# Tuning a nanobody against a Fructobacillus acetyltransferase

The target was an acetyltransferase from Fructobacillus.

Target sequence: MTITAKPGFFYYEQDGEKMGEVSYLTEDHGQVFTLYHTYVDPSLRGQNIAKNLVDAVVEKARNENKKVRPACRYAAVLFRRFPDDYADVALPAAEGHNKDSSAT

Starting nanobody, numbered sequentially: QVQLQESGGGLVQPGGSLRLSCAASGFTSRNNYMYWVRQAPEKGLEWVSTIDLKDGSTYYKDSVKGRFTVSRDNAKNTLYLQMNSLKPEDAAQYYCATHGKRGGQHEPYRGQGTQVTVSS

Structure prediction before any mutation:
């Protein structure tokens, strides 16, 4: 099972169907990957596919001497749960602190 | 089949405010995120904000945190970006975007955008 790299995302494909992906944008003058989307097909839950996809972005950042800012739920939770594993690349999550809101 | 239409852009002075809207139609997955991205002339695409459609969690790039608020009207399937304390650096074409569920899709859907201009 092979994770494929493209500019701005990594994905896992099965029988021509995209079954998982992560998306990122390069920011801060090329120094930061902001990881803003993680998707894994529900049929693949419990198989570490999402973690493997995030880890692909992390390894790219390590190889390029960059940092990773989690800007989606899965990546933010992963970095909080395993801070020592990601300490060399992790920036604080981009979570909002004020009103969530459904207001307006 | 997903259609996204941004509106609410315009010209404001530094320190001003705008509220962008993104009307969604067609099938939008409730398992997905929706986000705002922007592009200024001579710059690449830049992520601005994300909202998780399941639990309402929000995420912001550092330079807009505290100034911008993303929100969603569940009843109308509309995404908003309230932008306060606008700076010249915020001037850009703003797009709302989403990824489809499964099925061969590699790039996000986005609308045609709405222009935000900040100048005196």

All structures and binding outcomes here were computed, not measured.

## Step 1: T50S/R102Y

With T50S/R102Y in place, the binder was predicted to match the incumbent, the starting design, which was retained. In CDR2, serine grazed target Y36 and A71 just as threonine had. In CDR3, R102 had brushed target E17 and K18, while tyrosine found no lasting partner.

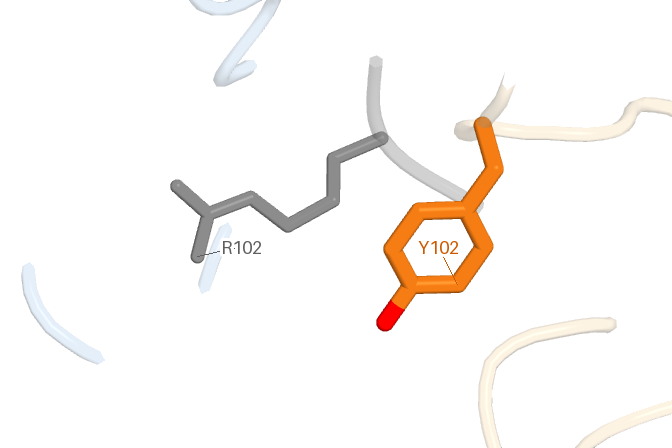
R102Y, with the old binder laid onto the new pose, the old side chain gray and the new orange; target residues, otherwise blue, are too distant to appear. In every panel, a dashed line is a polar contact in that particular model; the description keeps to bonds found in a majority of the models.

## Step 2: H99T/Q105R

With H99T/Q105R, predicted binding was weaker than for the incumbent, and the pair was dropped. In CDR3, H99 had rested against target Y36 and H37, and Q105 had made a backbone hydrogen bond with target K18. The variant could not be placed reliably, leaving its contacts, and the replacement responsible, unknown.

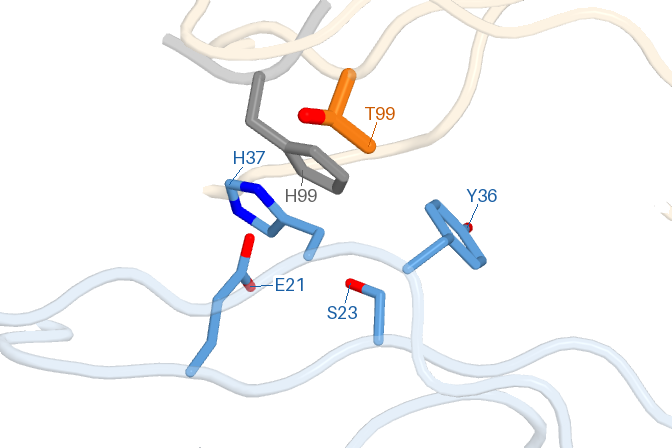
H99T with target E21, S23, Y36 and H37.

## Step 3: N32L

The N32L replacement was neutral for predicted affinity and was not kept. In CDR1, N32 had lacked a stable contact, whereas leucine laid its nonpolar side chain against target Y39. Binder Y59 also gained packing with target R73, but binder Y33 lost its hydrogen bond to that residue's backbone.

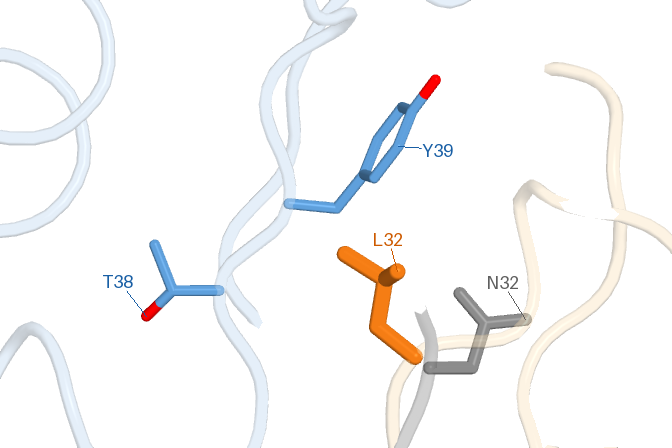
N32L beside target T38 and Y39.

## Step 4: Y33R/Y35D

With Y33R/Y35D, the binder was predicted to underperform the incumbent, and both were discarded. In CDR1, Y33 had contacted target H37, C72 and the R73 backbone, while Y35 had leaned on target Y36. Exchanging both rings for charges may have removed useful packing, although no dependable pose emerged to confirm it.

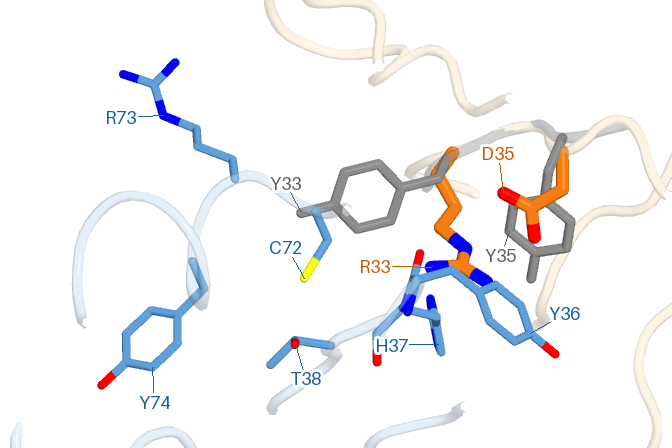
Y33R/Y35D laid onto the earlier pose, with target Y36, H37, C72 and R73.

## Step 5: T58Y/G104N

With T58Y/G104N, modelled binding was about the same as for the incumbent, which stayed. CDR2 position 58 kept its backbone-to-backbone hydrogen bond with target G96, an interaction that needs no particular side chain, and the new ring reached target N98. In CDR3, N104 only skimmed target E13, G16 and K18, where glycine had made no persistent contact.

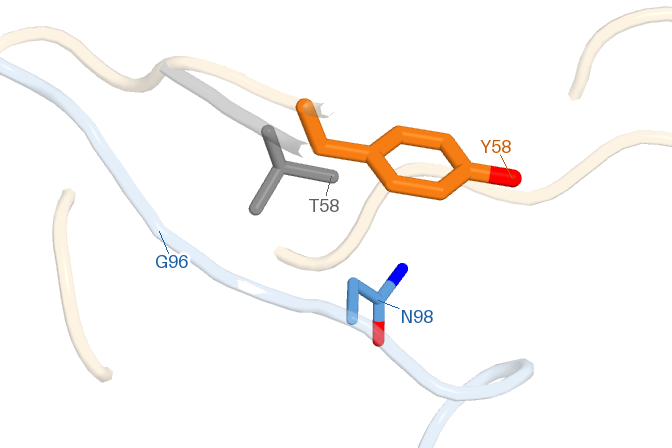
T58Y with target G96 and N98.

## Step 6: Y33E

The Y33E replacement enhanced predicted affinity and gave a new incumbent. Tyrosine had packed against target H37 and C72 and bonded to the R73 backbone. Glutamate kept only the H37 packing, but added a hydrogen bond to that histidine.

In CDR2, T50 gained a hydrogen bond to the target A71 backbone, and D52 and D55 settled against target R73. A smaller hydrogen-bond acceptor plausibly suited H37 while letting the neighboring loop sit closer.

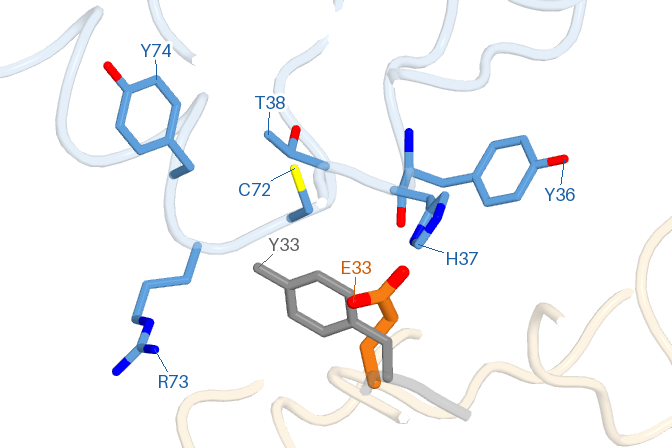
Y33E among target Y36, H37, C72 and R73.

## Step 7: D52G/G56L

With D52G/G56L, the binder fell behind the incumbent in the predictions and was set aside. Glycine lost the contact D52 had made with target R73. L56 formed a backbone hydrogen bond with target K99, where G56 had merely brushed target N98.

The pose shifted, and binder E33, T50 and D55 lost contacts with target H37, A71 and R73, respectively. Either removing the aspartate or replacing a flexible glycine could have disturbed CDR2.

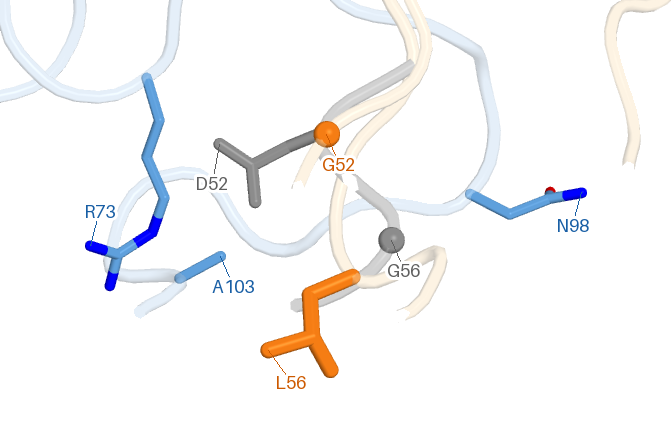
D52G/G56L with target R73, N98 and A103.

## Step 8: E33H

With E33H, computed binding was weaker than for the incumbent, so E33 stayed. Histidine only grazed target H37, T38 and C72, losing glutamate's hydrogen bond and packing with H37. Polarity alone was apparently insufficient: a flexible carboxylate seemed to serve this spot better than the ring of either histidine or tyrosine.

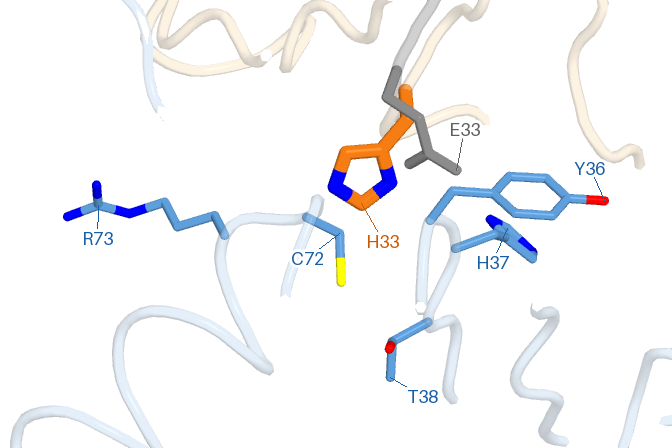
E33H near target H37, T38 and C72.

## Step 9: S57K

The S57K replacement reduced predicted affinity and was rejected. This CDR2 serine had lightly touched target R73 and N98, while lysine skimmed target E95 without forming a salt bridge. Binder K65 gained contact with target A94, but binder T50 lost its bond to target A71, and binder Y59 its packing with target R73 and A76. A long, positive side chain may have fitted poorly so near the arginine.

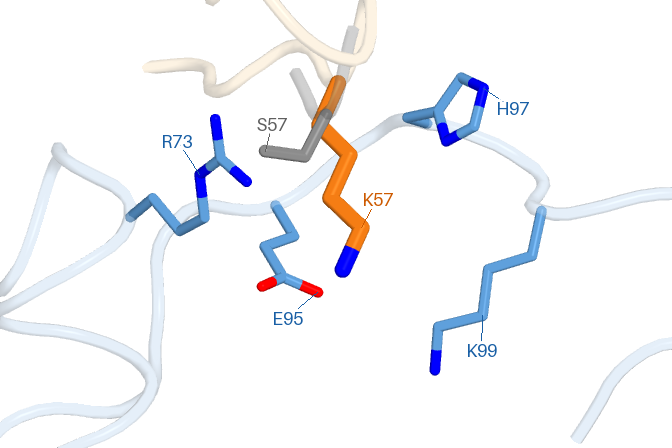
S57K with target R73, E95, H97 and K99.

## Step 10: D52S/S57G

With D52S/S57G, the binder was predicted to underperform the incumbent, and neither was kept. D52 had packed against target R73 and S57 had brushed it, but neither new residue held a contact. As in step 7, binder T50 lost its bond to target A71 and binder D55 its packing with R73. This suggested that D52 helped seat the loop, though it was never replaced alone.

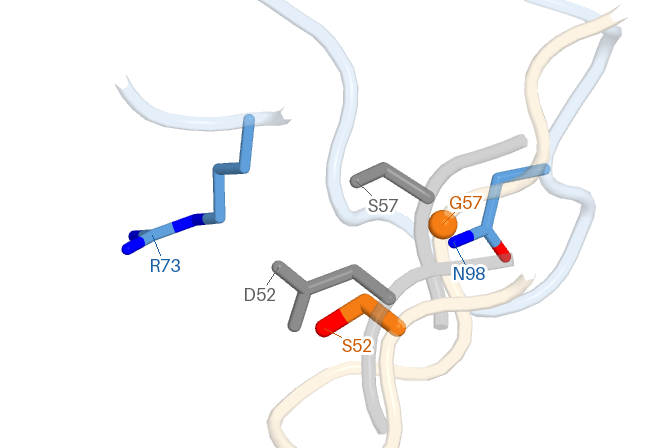
D52S/S57G with target R73 and N98.

## Step 11: G104N/P108M

With G104N/P108M, predicted binding was stronger than for the incumbent, and both CDR3 replacements were carried forward. Methionine packed against target Y36, which proline had hardly reached. N104 had no stable partner, where glycine had grazed target K18.

Binder Y35 gained a hydrogen bond to the target Y36 backbone, and binder H99 one to target E21. A pliable, nonpolar methionine against an aromatic ring was the likelier explanation, but P108M was not tested separately.

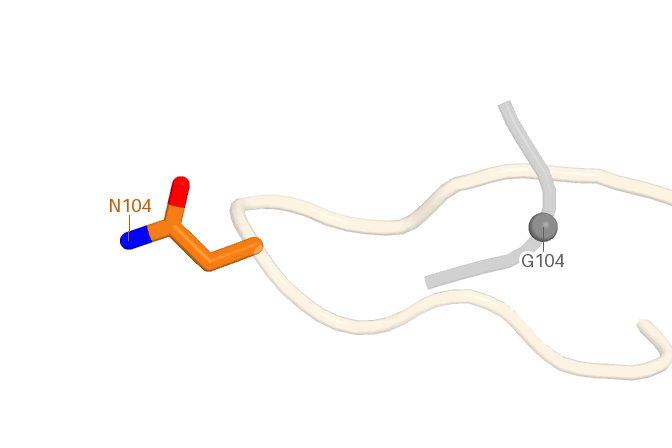
G104N, with the old binder laid onto the new pose and no target residue near enough to draw.

## Step 12: N32L/H106Y

The N32L/H106Y pair reduced modelled affinity and was dropped. By now binder N32 was hydrogen-bonded to the target T38 backbone, which leucine traded for packing with target Y39. In CDR3, tyrosine gave up H106's contact with target F9 and hydrogen bond to target E21, lying against target K18, E21 and Y39 and bonding to Y39.

Binder R30 lost its own Y39 contact, and binder Y35 its bond to target Y36. The two newcomers may have crowded the space around Y39.

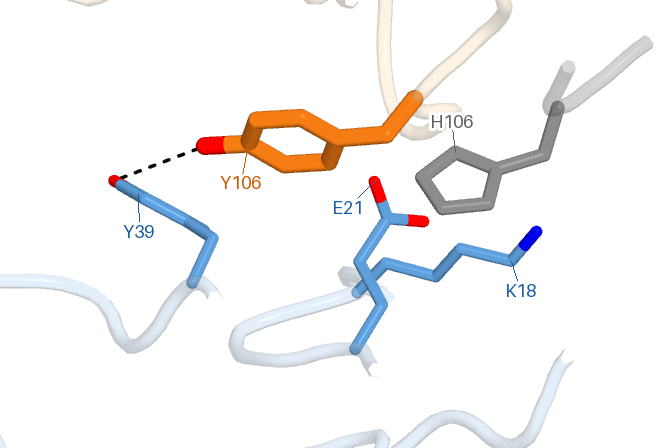
H106Y with target K18, E21 and Y39, the old binder laid onto the new pose.

## Step 13: H99T/H106Y

With H99T/H106Y, the binder was predicted to outperform the incumbent and took its place. T99 kept histidine's packing with target H37 and hydrogen-bonded to it instead of to target E21. Y106 lost H106's contact with target F9 and bond to E21, but still lay against E21 and made a backbone hydrogen bond with target Y11. Binder N104 gained a backbone bond with target K18.

Each replacement had earlier belonged to a losing pair, so context evidently mattered. Perhaps the smaller residue at 99 helped CDR3 accommodate the larger one at 106.

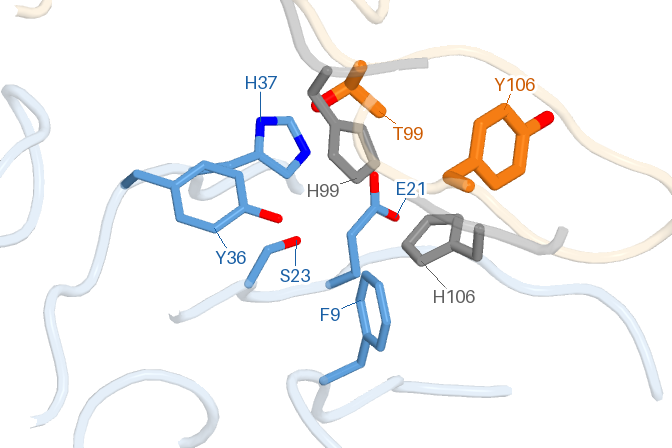
H99T/H106Y with target F9, E21, S23, Y36 and H37.

## Step 14: N32L/K101Q

With N32L/K101Q, computed binding was stronger than for the incumbent, and both were kept. Leucine again surrendered the bond to the target T38 backbone, but this time packed against target H37 as well as Y39. CDR3 position 101 had no lasting contact before or after.

Binder Q105 and Y106 gained packing with target F9, while binder T99 lost its hydrogen bond to target H37. Leucine's reach across both target rings could explain the difference from steps 3 and 12, although removing the charge at 101 may also have contributed.

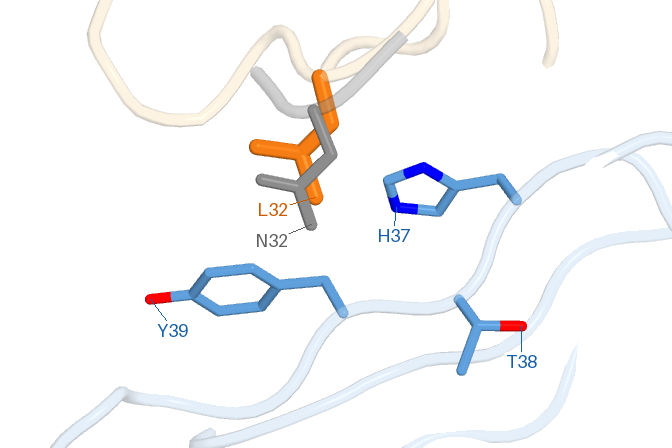
N32L with target H37, T38 and Y39.

## Step 15: E33Y/T99H

The E33Y/T99H pair greatly reduced predicted affinity and was discarded. Both restored starting residues packed against target H37, and H99 also packed and hydrogen-bonded with target Y36. However, glutamate's bond to H37 disappeared, binder L32 left that histidine, and binder D52 lost its packing and salt bridge with target R73. The bulkier rings probably obstructed the close fit around H37.

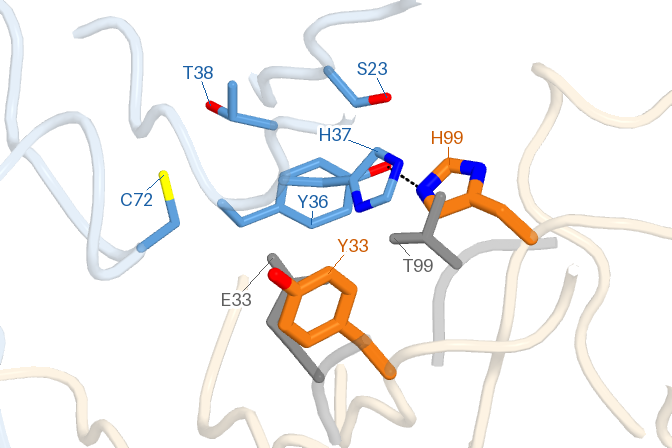
E33Y/T99H with target S23, Y36, H37, T38 and C72.

## Step 16: R30L

With R30L, the binder was predicted to fall far short of the incumbent, so arginine stayed. This CDR1 residue had formed a salt bridge with target E21 and rested on target Y39, and leucine did neither. The pose moved, and despite some new contacts elsewhere, binder L32 lost its packing with target H37 and Y39, and binder E33 with H37. Arginine's length and charge appeared to anchor the loop.

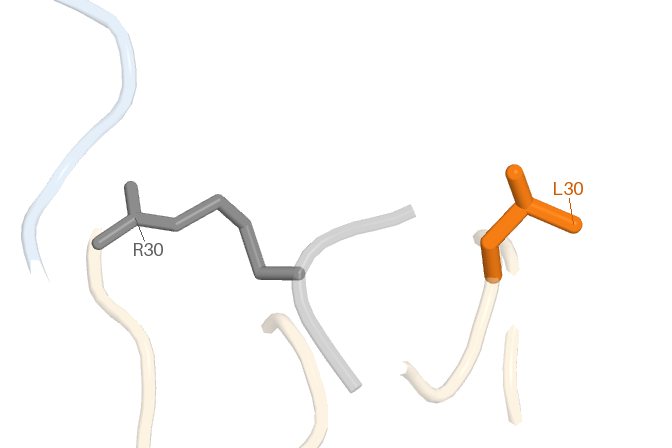
R30L, with the old binder laid onto the new pose and no target residue within drawing range.

## Step 17: L32Y/S57G

With L32Y/S57G, predicted binding was far weaker than for the incumbent, and the pair was rejected. Tyrosine kept leucine's contact with target Y39 but not with target H37. Glycine lost serine's light touch on target R73, and binder T58 lost its bond to the target H97 backbone. An oversized ring or a looser CDR2 could be responsible, but these modest contact changes did not fully explain so large a drop.

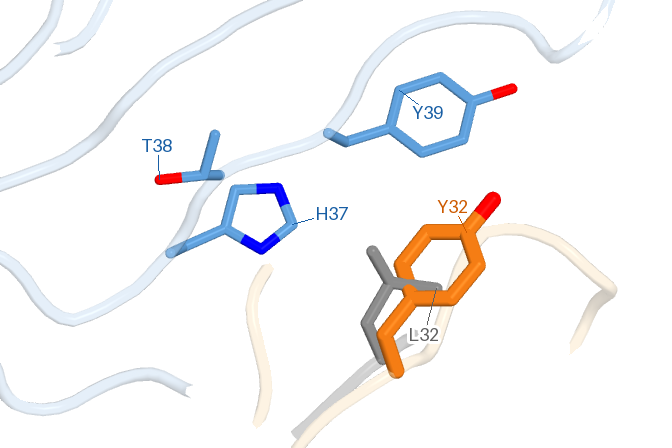
L32Y with target H37, T38 and Y39.

## The final design and what this target wants

The best design came from step 14 and carried N32L/Y33E/H99T/K101Q/G104N/H106Y/P108M. It was predicted to bind far better than the start, with a confidently modelled interface.

Final sequence: QVQLQESGGGLVQPGGSLRLSCAASGFTSRNLEMYWVRQAPEKGLEWVSTIDLKDGSTYYKDSVKGRFTVSRDNAKNTLYLQMNSLKPEDAAQYYCATTGQRGNQYEMYRGQGTQVTVSS

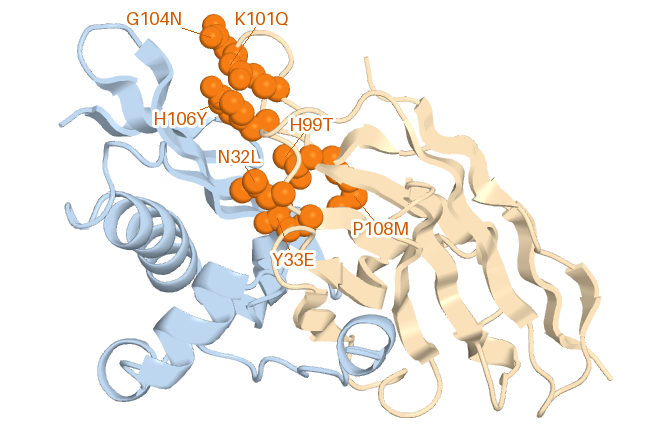
The whole final complex, with the target pale blue, the binder pale orange and side chains that differ from the start as orange spheres.

The predictions favored a close fit around the target strand from Y36 to Y39. On the binder, that meant glutamate at 33 bonding to target H37, compact threonine at 99, aliphatic leucine at 32 spanning target H37 and Y39, and Y35 and M108 against target Y36. Binder Y106 extended the surface over target F9, Y11 and E21, and binder N104 bonded to target K18. Of the retained replacements, only Y33E showed a benefit on its own.

They also favored complementary charges: binder R30 opposite target E21, and binder D52 and D55 around target R73. Binder T50, T58 and Y60 bonded to the target backbone, and binder Y59 packed against target R73, A76 and E95. Framework W47 and K61 engaged target E27, though neither was varied.

The changes to avoid, by these predictions, were losing the arginine at binder position 30, a ring at 33 and lysine at 57. On the less direct evidence of paired replacements, they also disfavored removing D52, tyrosine at 32, aspartate at 35 and glycine at 57.